Nanobody design against a Gilliamella DUF7336 domain-containing protein

The starting design is a 125-residue nanobody that sits against its target, a DUF7336 domain-containing protein from Gilliamella, mainly through CDR2 and CDR3. All structures and effects described here are computed, not measured, and may not reflect real binding.

Target sequence: MQKIYYLYHVRYEDTDDEDVKVIGIYSSRKQAKLAIERMKKKPGFIDFPDDFQIIQDVINREGWLEGFVTC

Starting nanobody: DVQLVESGGGLVNPGGSLRLSCAASGRSVSAINMGWFRQAPGKEREFVVAINSDDRIIDAVSLEGRFTISRDNAKNTVYLQINSLRPEDTAVYYCASVSGGSIFRLTREDSFDYWGQGTLVTVSS

Residues are numbered sequentially along each chain, without an antibody numbering scheme. CDR2 runs beside a target strand: binder I57 pairs backbones with target Q56, and binder I58 rests on target Q53 and I55. Binder R56 and D59 form salt bridges with target D57 and R29, respectively, while framework V61 leans on the target helix at K33 and I36. In CDR3, I103 covers target I55 and L65, F104 lies across target Y8, V10, V20, Q53, I55 and L65, and S102 and R105 engage target E18.

Each trial mutates the current lead, initially this design, and is compared with it.

Trial 1. Predicted affinity for D54E shows no real departure from the current lead. This CDR2 residue keeps its backbone hydrogen bond to target R61, while the longer acid trades a bond to the backbone of target W64 for packing on F68. Binder F104 also loses its contacts with target Q53. The changes seem to balance or matter little, and D54 stays.

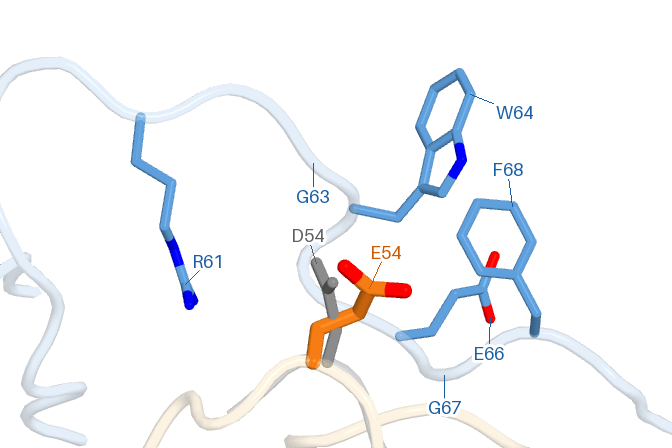
D54E beside target R61, W64 and F68, with the old side chain gray, the new one orange and target residues blue. Only one of the repeated predictions is pictured each time, with dashes for its possible hydrogen bonds; a bond that most other predictions lack is treated as absent in the text.

Trial 2. For D55E+I103S, predicted binding is far lower, and the pair is dropped. Binder D55 only grazes target R61 in the lead, whereas I103 covers the hydrophobic target residues I55 and L65. A small, polar serine would plausibly cover them poorly, but the variant has no reliable modelled placement, and the two mutations cannot be separated.

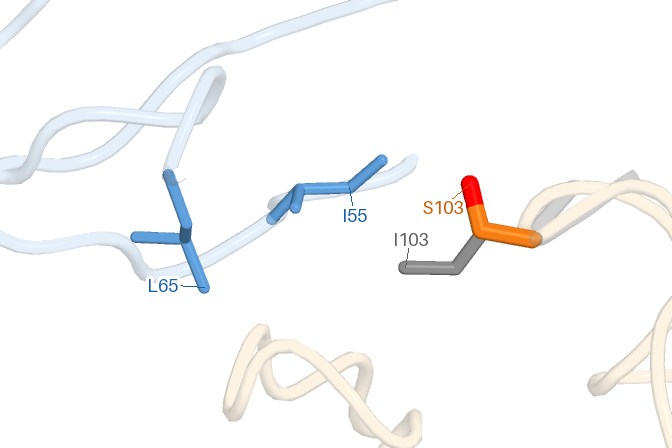
I103S with target I55 and L65.

Trial 3. With I57S+D59N+S102K, predicted binding weakens. In CDR2, S57 keeps the backbone pairing with target Q56 but no longer packs on it, and N59 replaces the salt bridge to target R29 with a hydrogen bond and packing. In CDR3, K102 gains a salt bridge to target E18 and touches E66, while binder R105 lets go of target D16. The new charge pair apparently cannot offset the other changes, and none is kept.

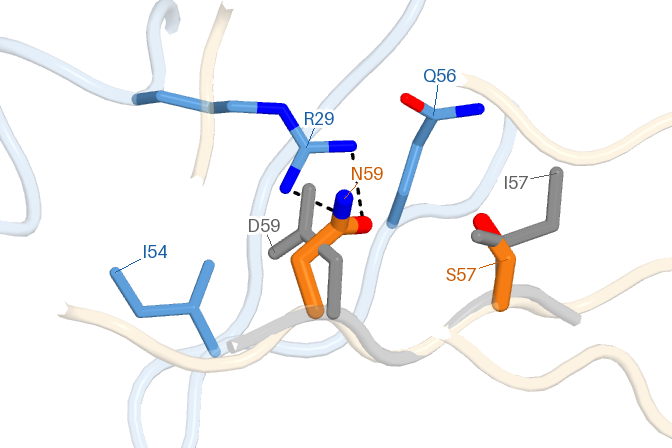
I57S and D59N with target R29, I54 and Q56.

Trial 4. The I58V+G101R variant is predicted to bind much more tightly and becomes the current lead. The smaller V58 stays on target I55 but leaves Q53. In CDR3, G101 only brushes target E66, and R101 finds no stable partner. Binder R105 gains a hydrogen bond to the backbone of target D17, while binder I103 and F104 lose packing on target L65 and Q53, respectively. These contacts do not explain so large a gain, and neither mutation can be credited alone.

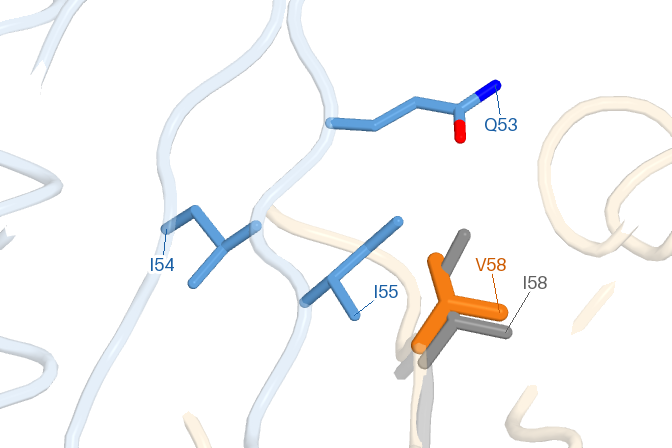
I58V with target Q53, I54 and I55.

Trial 5. Taken together, D55N+F104N appears to strongly disfavor binding in the prediction and is set aside. Binder position 55 remains peripheral with either side chain. N104 hydrogen-bonds to target Q53, but of the ring's packing partners, target Y8, V10, V20 and I55, it retains only V10. Its backbone bond to target Y12 goes too, as does the bond from binder R105 to target D17. A small amide is probably a poor match for this largely hydrophobic patch.

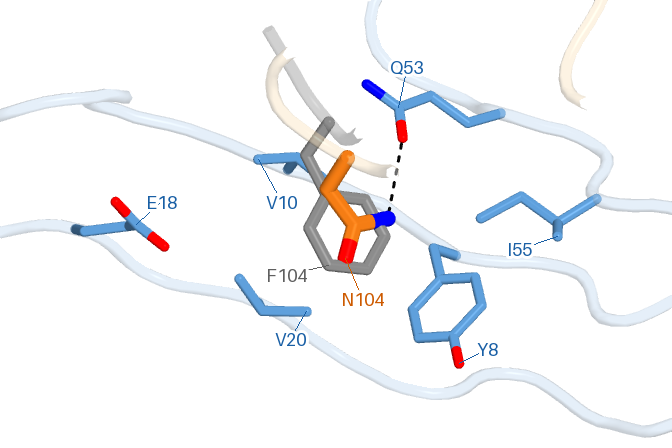
F104N with target Y8, V10, E18, V20, Q53 and I55.

Trial 6. Predicted affinity for D55Y+I57V+V58L falls far below the current lead, which stands. Within CDR2, Y55 packs on target R61 and bonds to it through the backbone, L58 reaches target Q53 as well as I55, and V57 keeps its backbone pairing with target Q56 but loses the packing. Binder D54 releases target R61, and binder V61 leaves target I36. The added bulk may shift the loop, though no single cause is isolated.

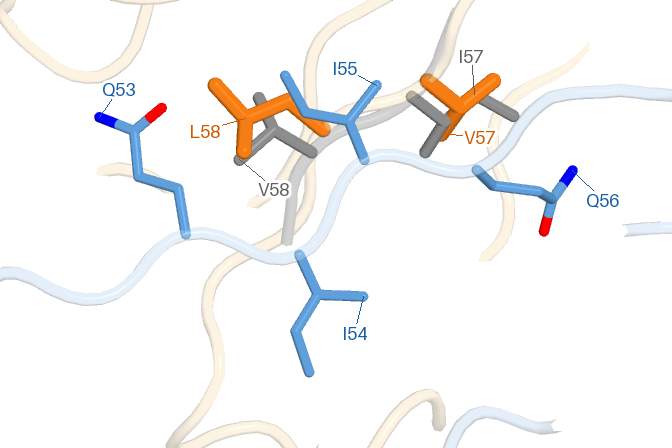
V58L and I57V with target Q53, I54, I55 and Q56.

Trial 7. For D55P+F104M+R108N, computed binding is far lower, and all three are discarded. Proline restricts the CDR2 backbone, methionine replaces the ring on the target's hydrophobic patch, and asparagine shortens a CDR3 side chain that rests on target Y12. Any of these could contribute, but the complex is too uncertain to show new contacts.

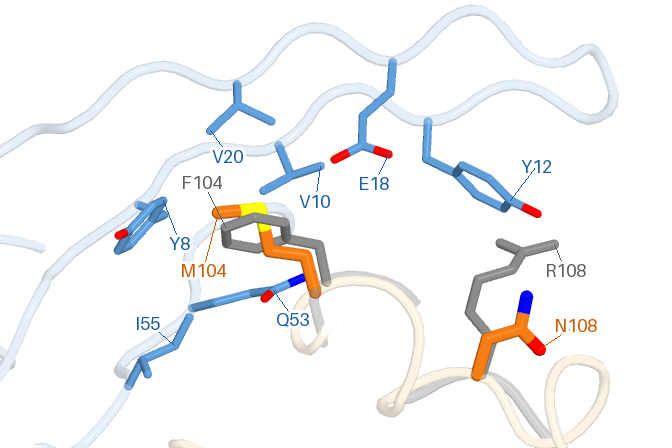
F104M and R108N with target Y8, V10, Y12, V20 and I55.

Trial 8. With D59E+R108K, predicted binding holds steady and the lead is unchanged. E59 preserves the salt bridge to target R29, adding packing and a backbone hydrogen bond there, and binder V61 gains a backbone bond to target K33. K108 rests on target Y12 as the arginine does. Both swaps conserve charge, and the extra contacts bring no evident benefit.

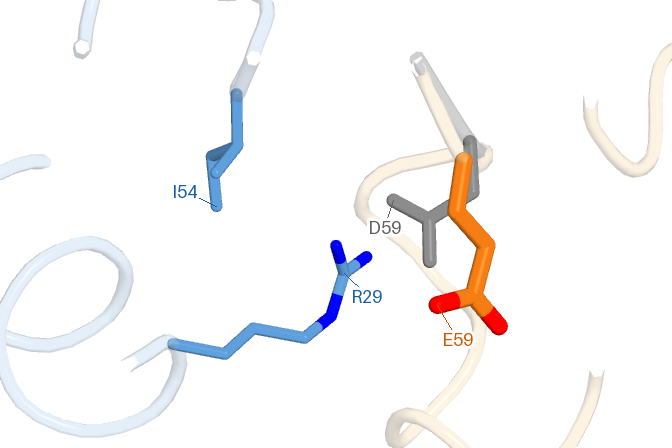
D59E with target R29 and I54.

Trial 9. The R56N+R105K variant is expected to bind much less tightly than the current lead and is not retained. N56 offers target D57 a hydrogen bond in place of a salt bridge and packing. K105 keeps the salt bridge to target E18 and the bond to the D16 backbone, but loses Y12 and D17, perhaps because lysine lacks arginine's broad hydrogen-bonding head. New links from binder D55 to target R61 and binder R108 to target D16 apparently do not compensate.

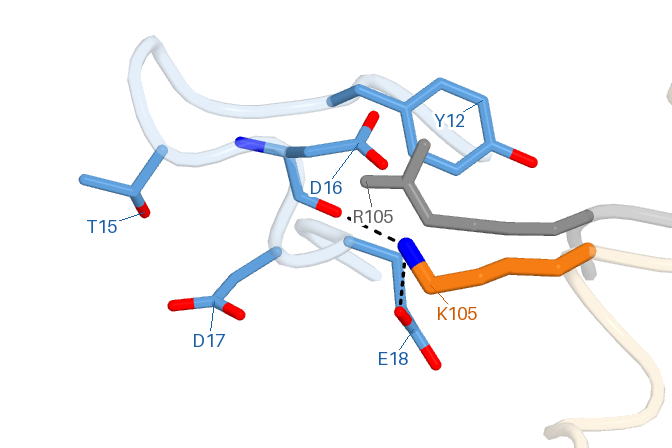
R105K with target Y12, T15, D16, D17 and E18.

Trial 10. As a pair, I57V+I103P appears to strongly disfavor modelled binding, so the lead stands. Binder I57 and I103 pack on neighboring target residues, Q56 and I55. Valine shortens the first side chain, and proline constrains CDR3 and removes a backbone NH. With no dependable docked structure, the cause remains open.

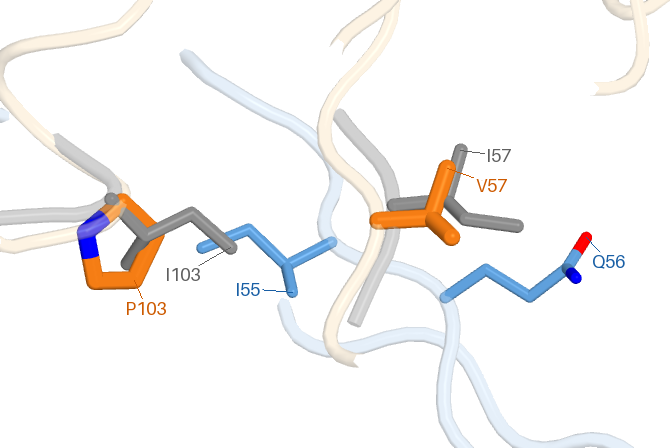
I57V and I103P with target I55 and Q56.

Trial 11. Predicted affinity for D54R is level with the current lead, and the mutation is not adopted. The backbone hydrogen bond to target R61 survives the charge reversal. Since aspartate, glutamate and arginine fare alike here, this side chain probably contributes little.

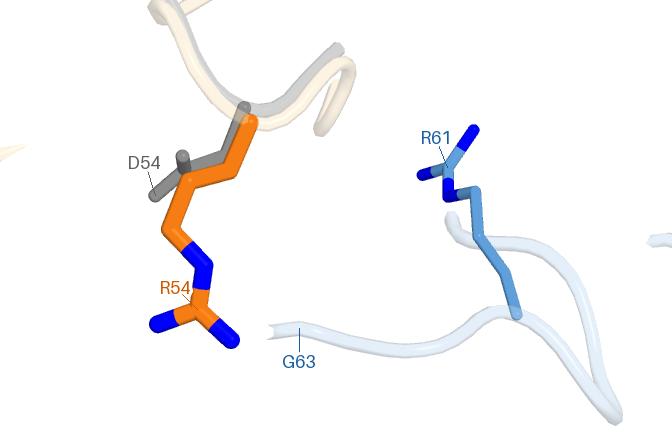
D54R with target R61 and G63.

Trial 12. For I57L+F104L+T107S, predicted binding is far lower, and the set is dropped. L57 keeps the backbone pairing with target Q56 but loses the packing. L104 holds target Y8 and V20 while giving up V10, I55 and the bond to Y12, and CDR3 position 107 remains marginal. Binder S102 and R105 lose hydrogen bonds to target E18 and D17, respectively, though binder D54 gains a salt bridge to target R61. Hydrophobicity without the right shape seems insufficient.

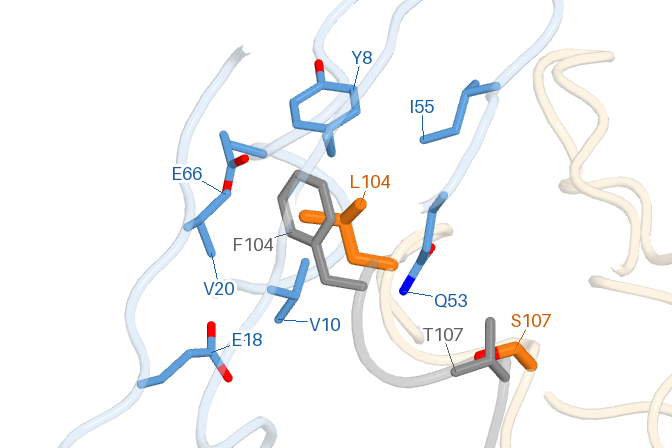
F104L and T107S with target Y8, V10, V20, Q53 and I55.

Trial 13. With R56T, predicted binding weakens sharply, and R56 stays. Threonine still touches target D57 but cannot form the salt bridge. Removing the positive charge near target R61 should ease repulsion, so the drop suggests that pairing with D57 matters much more. This mutation is isolated, and the same missing bridge could account for much of the loss in trial 9.

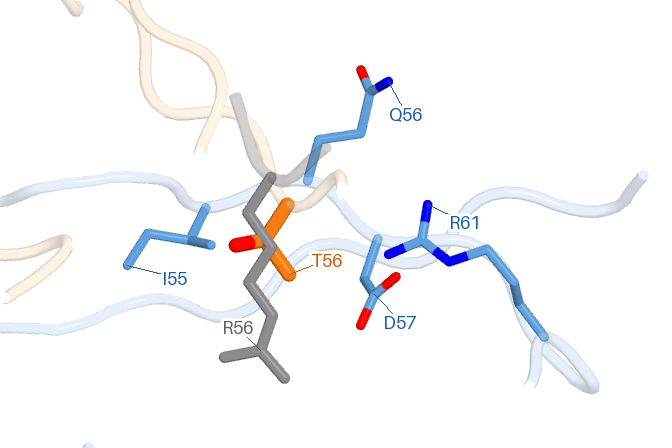
R56T with target I55, Q56, D57 and R61.

Trial 14. The D55E+T107Q+R108L variant is predicted to bind more tightly and becomes the current lead. Where aspartate only grazes target R61, the longer E55 makes a salt bridge and a backbone hydrogen bond. Q107 now packs on target Q53, L108 keeps the contact with target Y12, and binder R105 adds a bond to the backbone of target D14. Greater reach at 55 and 107 may explain the gain, though credit is shared. The presence of D55E here also points to I103S as the likelier problem in trial 2, albeit in a different background.

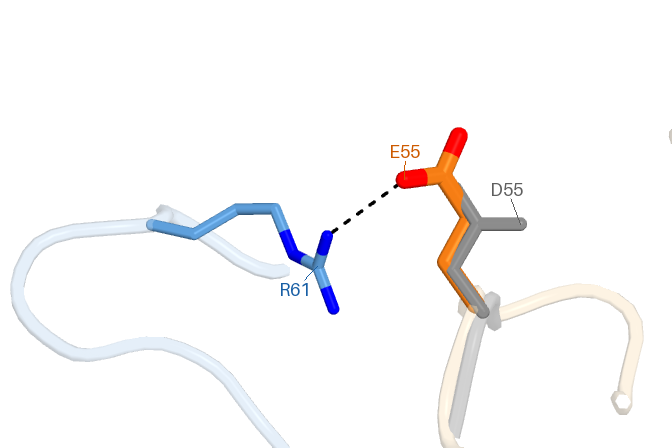
D55E with target R61.

Trial 15. Taken on its own, D59L appears to favor predicted binding and joins the lead. It gives up the salt bridge to target R29, packs on target Y5, R29, I54 and Q56, and adds a backbone pairing with I54. Binder A60 and L63 gain backbone bonds to target R29, and binder V61 to target K33, while binder V58 eases off target I55. Leucine seems to fill a nonpolar niche between strand and helix that aspartate, asparagine and glutamate leave unused.

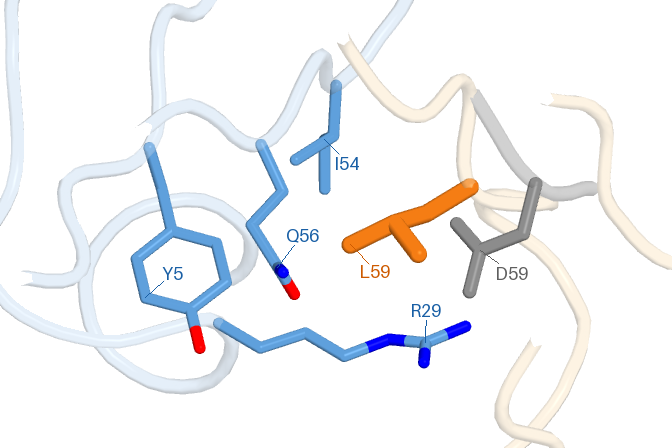
D59L with target Y5, R29, I54 and Q56.

Trial 16. Predicted affinity for F104M declines from the current lead, which keeps F104. Methionine retains target Y8, V10, V20 and I55 and both backbone bonds, but loses packing on target E18. Binder R105 also stops packing on target T15 and E18. A flexible chain seems to fill the site less well than a flat ring, and may support the adjacent arginine less well.

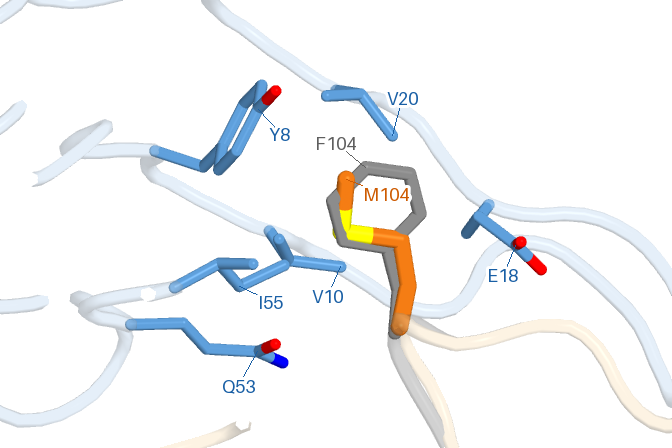
F104M with target Y8, V10, E18, V20, Q53 and I55.

Trial 17. For V58I+F104W, predicted binding is lower, and neither is kept. Binder position 58 makes only glancing contact with target I54 and I55 either way. W104 retains target Y8, V10, V20 and the backbone bonds, but trades packing on E18 and I55 for Q53. The larger ring may sit differently on the patch, although an effect of V58I cannot be excluded.

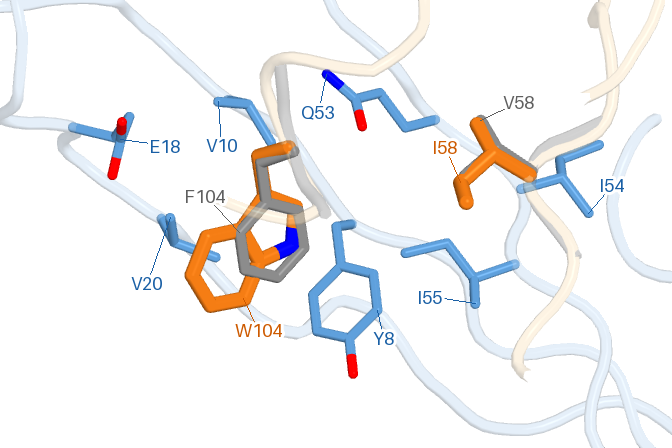
F104W and V58I with target Y8, V10, E18, V20, Q53, I54 and I55.

The best design overall comes from trial 15 and carries D55E+I58V+D59L+G101R+T107Q+R108L. It is predicted to bind far better than the start, with a confidently modelled interface.

Final nanobody: DVQLVESGGGLVNPGGSLRLSCAASGRSVSAINMGWFRQAPGKEREFVVAINSDERIVLAVSLEGRFTISRDNAKNTVYLQINSLRPEDTAVYYCASVSGRSIFRLQLEDSFDYWGQGTLVTVSS

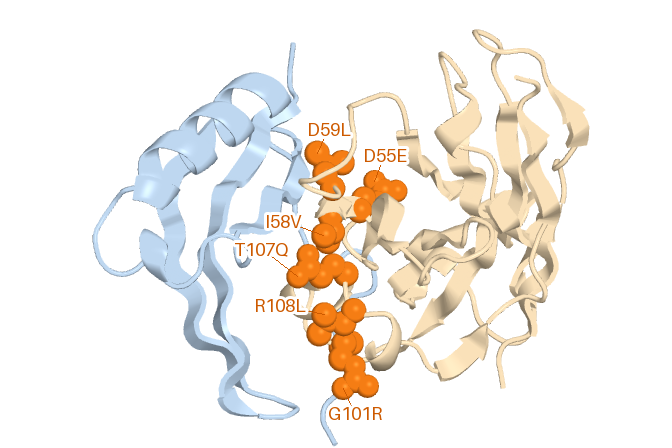
The final complex, with the target pale blue, the binder pale orange and side chains that differ from the start shown as orange spheres.

The predictions favor a binder whose CDR2 pairs with the target strand at I54 and Q56 while CDR3 covers the patch formed by target Y8, V10, V20 and I55. The clearest preferences, each tested alone, are arginine at binder 56 for target D57, leucine at binder 59 between strand and helix, and phenylalanine at binder 104 on the patch.

Combined mutations lend weaker support to isoleucine at binder 57 and 103 for packing on target Q56 and I55, and arginine at binder 105 for target E18 and the backbone around D14 to D17. The best design also pairs binder E55 with target R61, Q107 with target Q53 and L108 with target Y12. V58 and R101 are worth keeping together, although their predicted benefit is unexplained. Binder position 54 tolerates either charge.

The changes to avoid are short, neutral residues at binder 56 and smaller, polar, flexible or bulkier replacements for F104. Every variant that alters binder I57 or I103 or introduces proline also fares worse, though always alongside other mutations. Salt bridges need judging individually: the predictions favor keeping the one to target D57 and trading the one to target R29 for hydrophobic packing and backbone hydrogen bonds.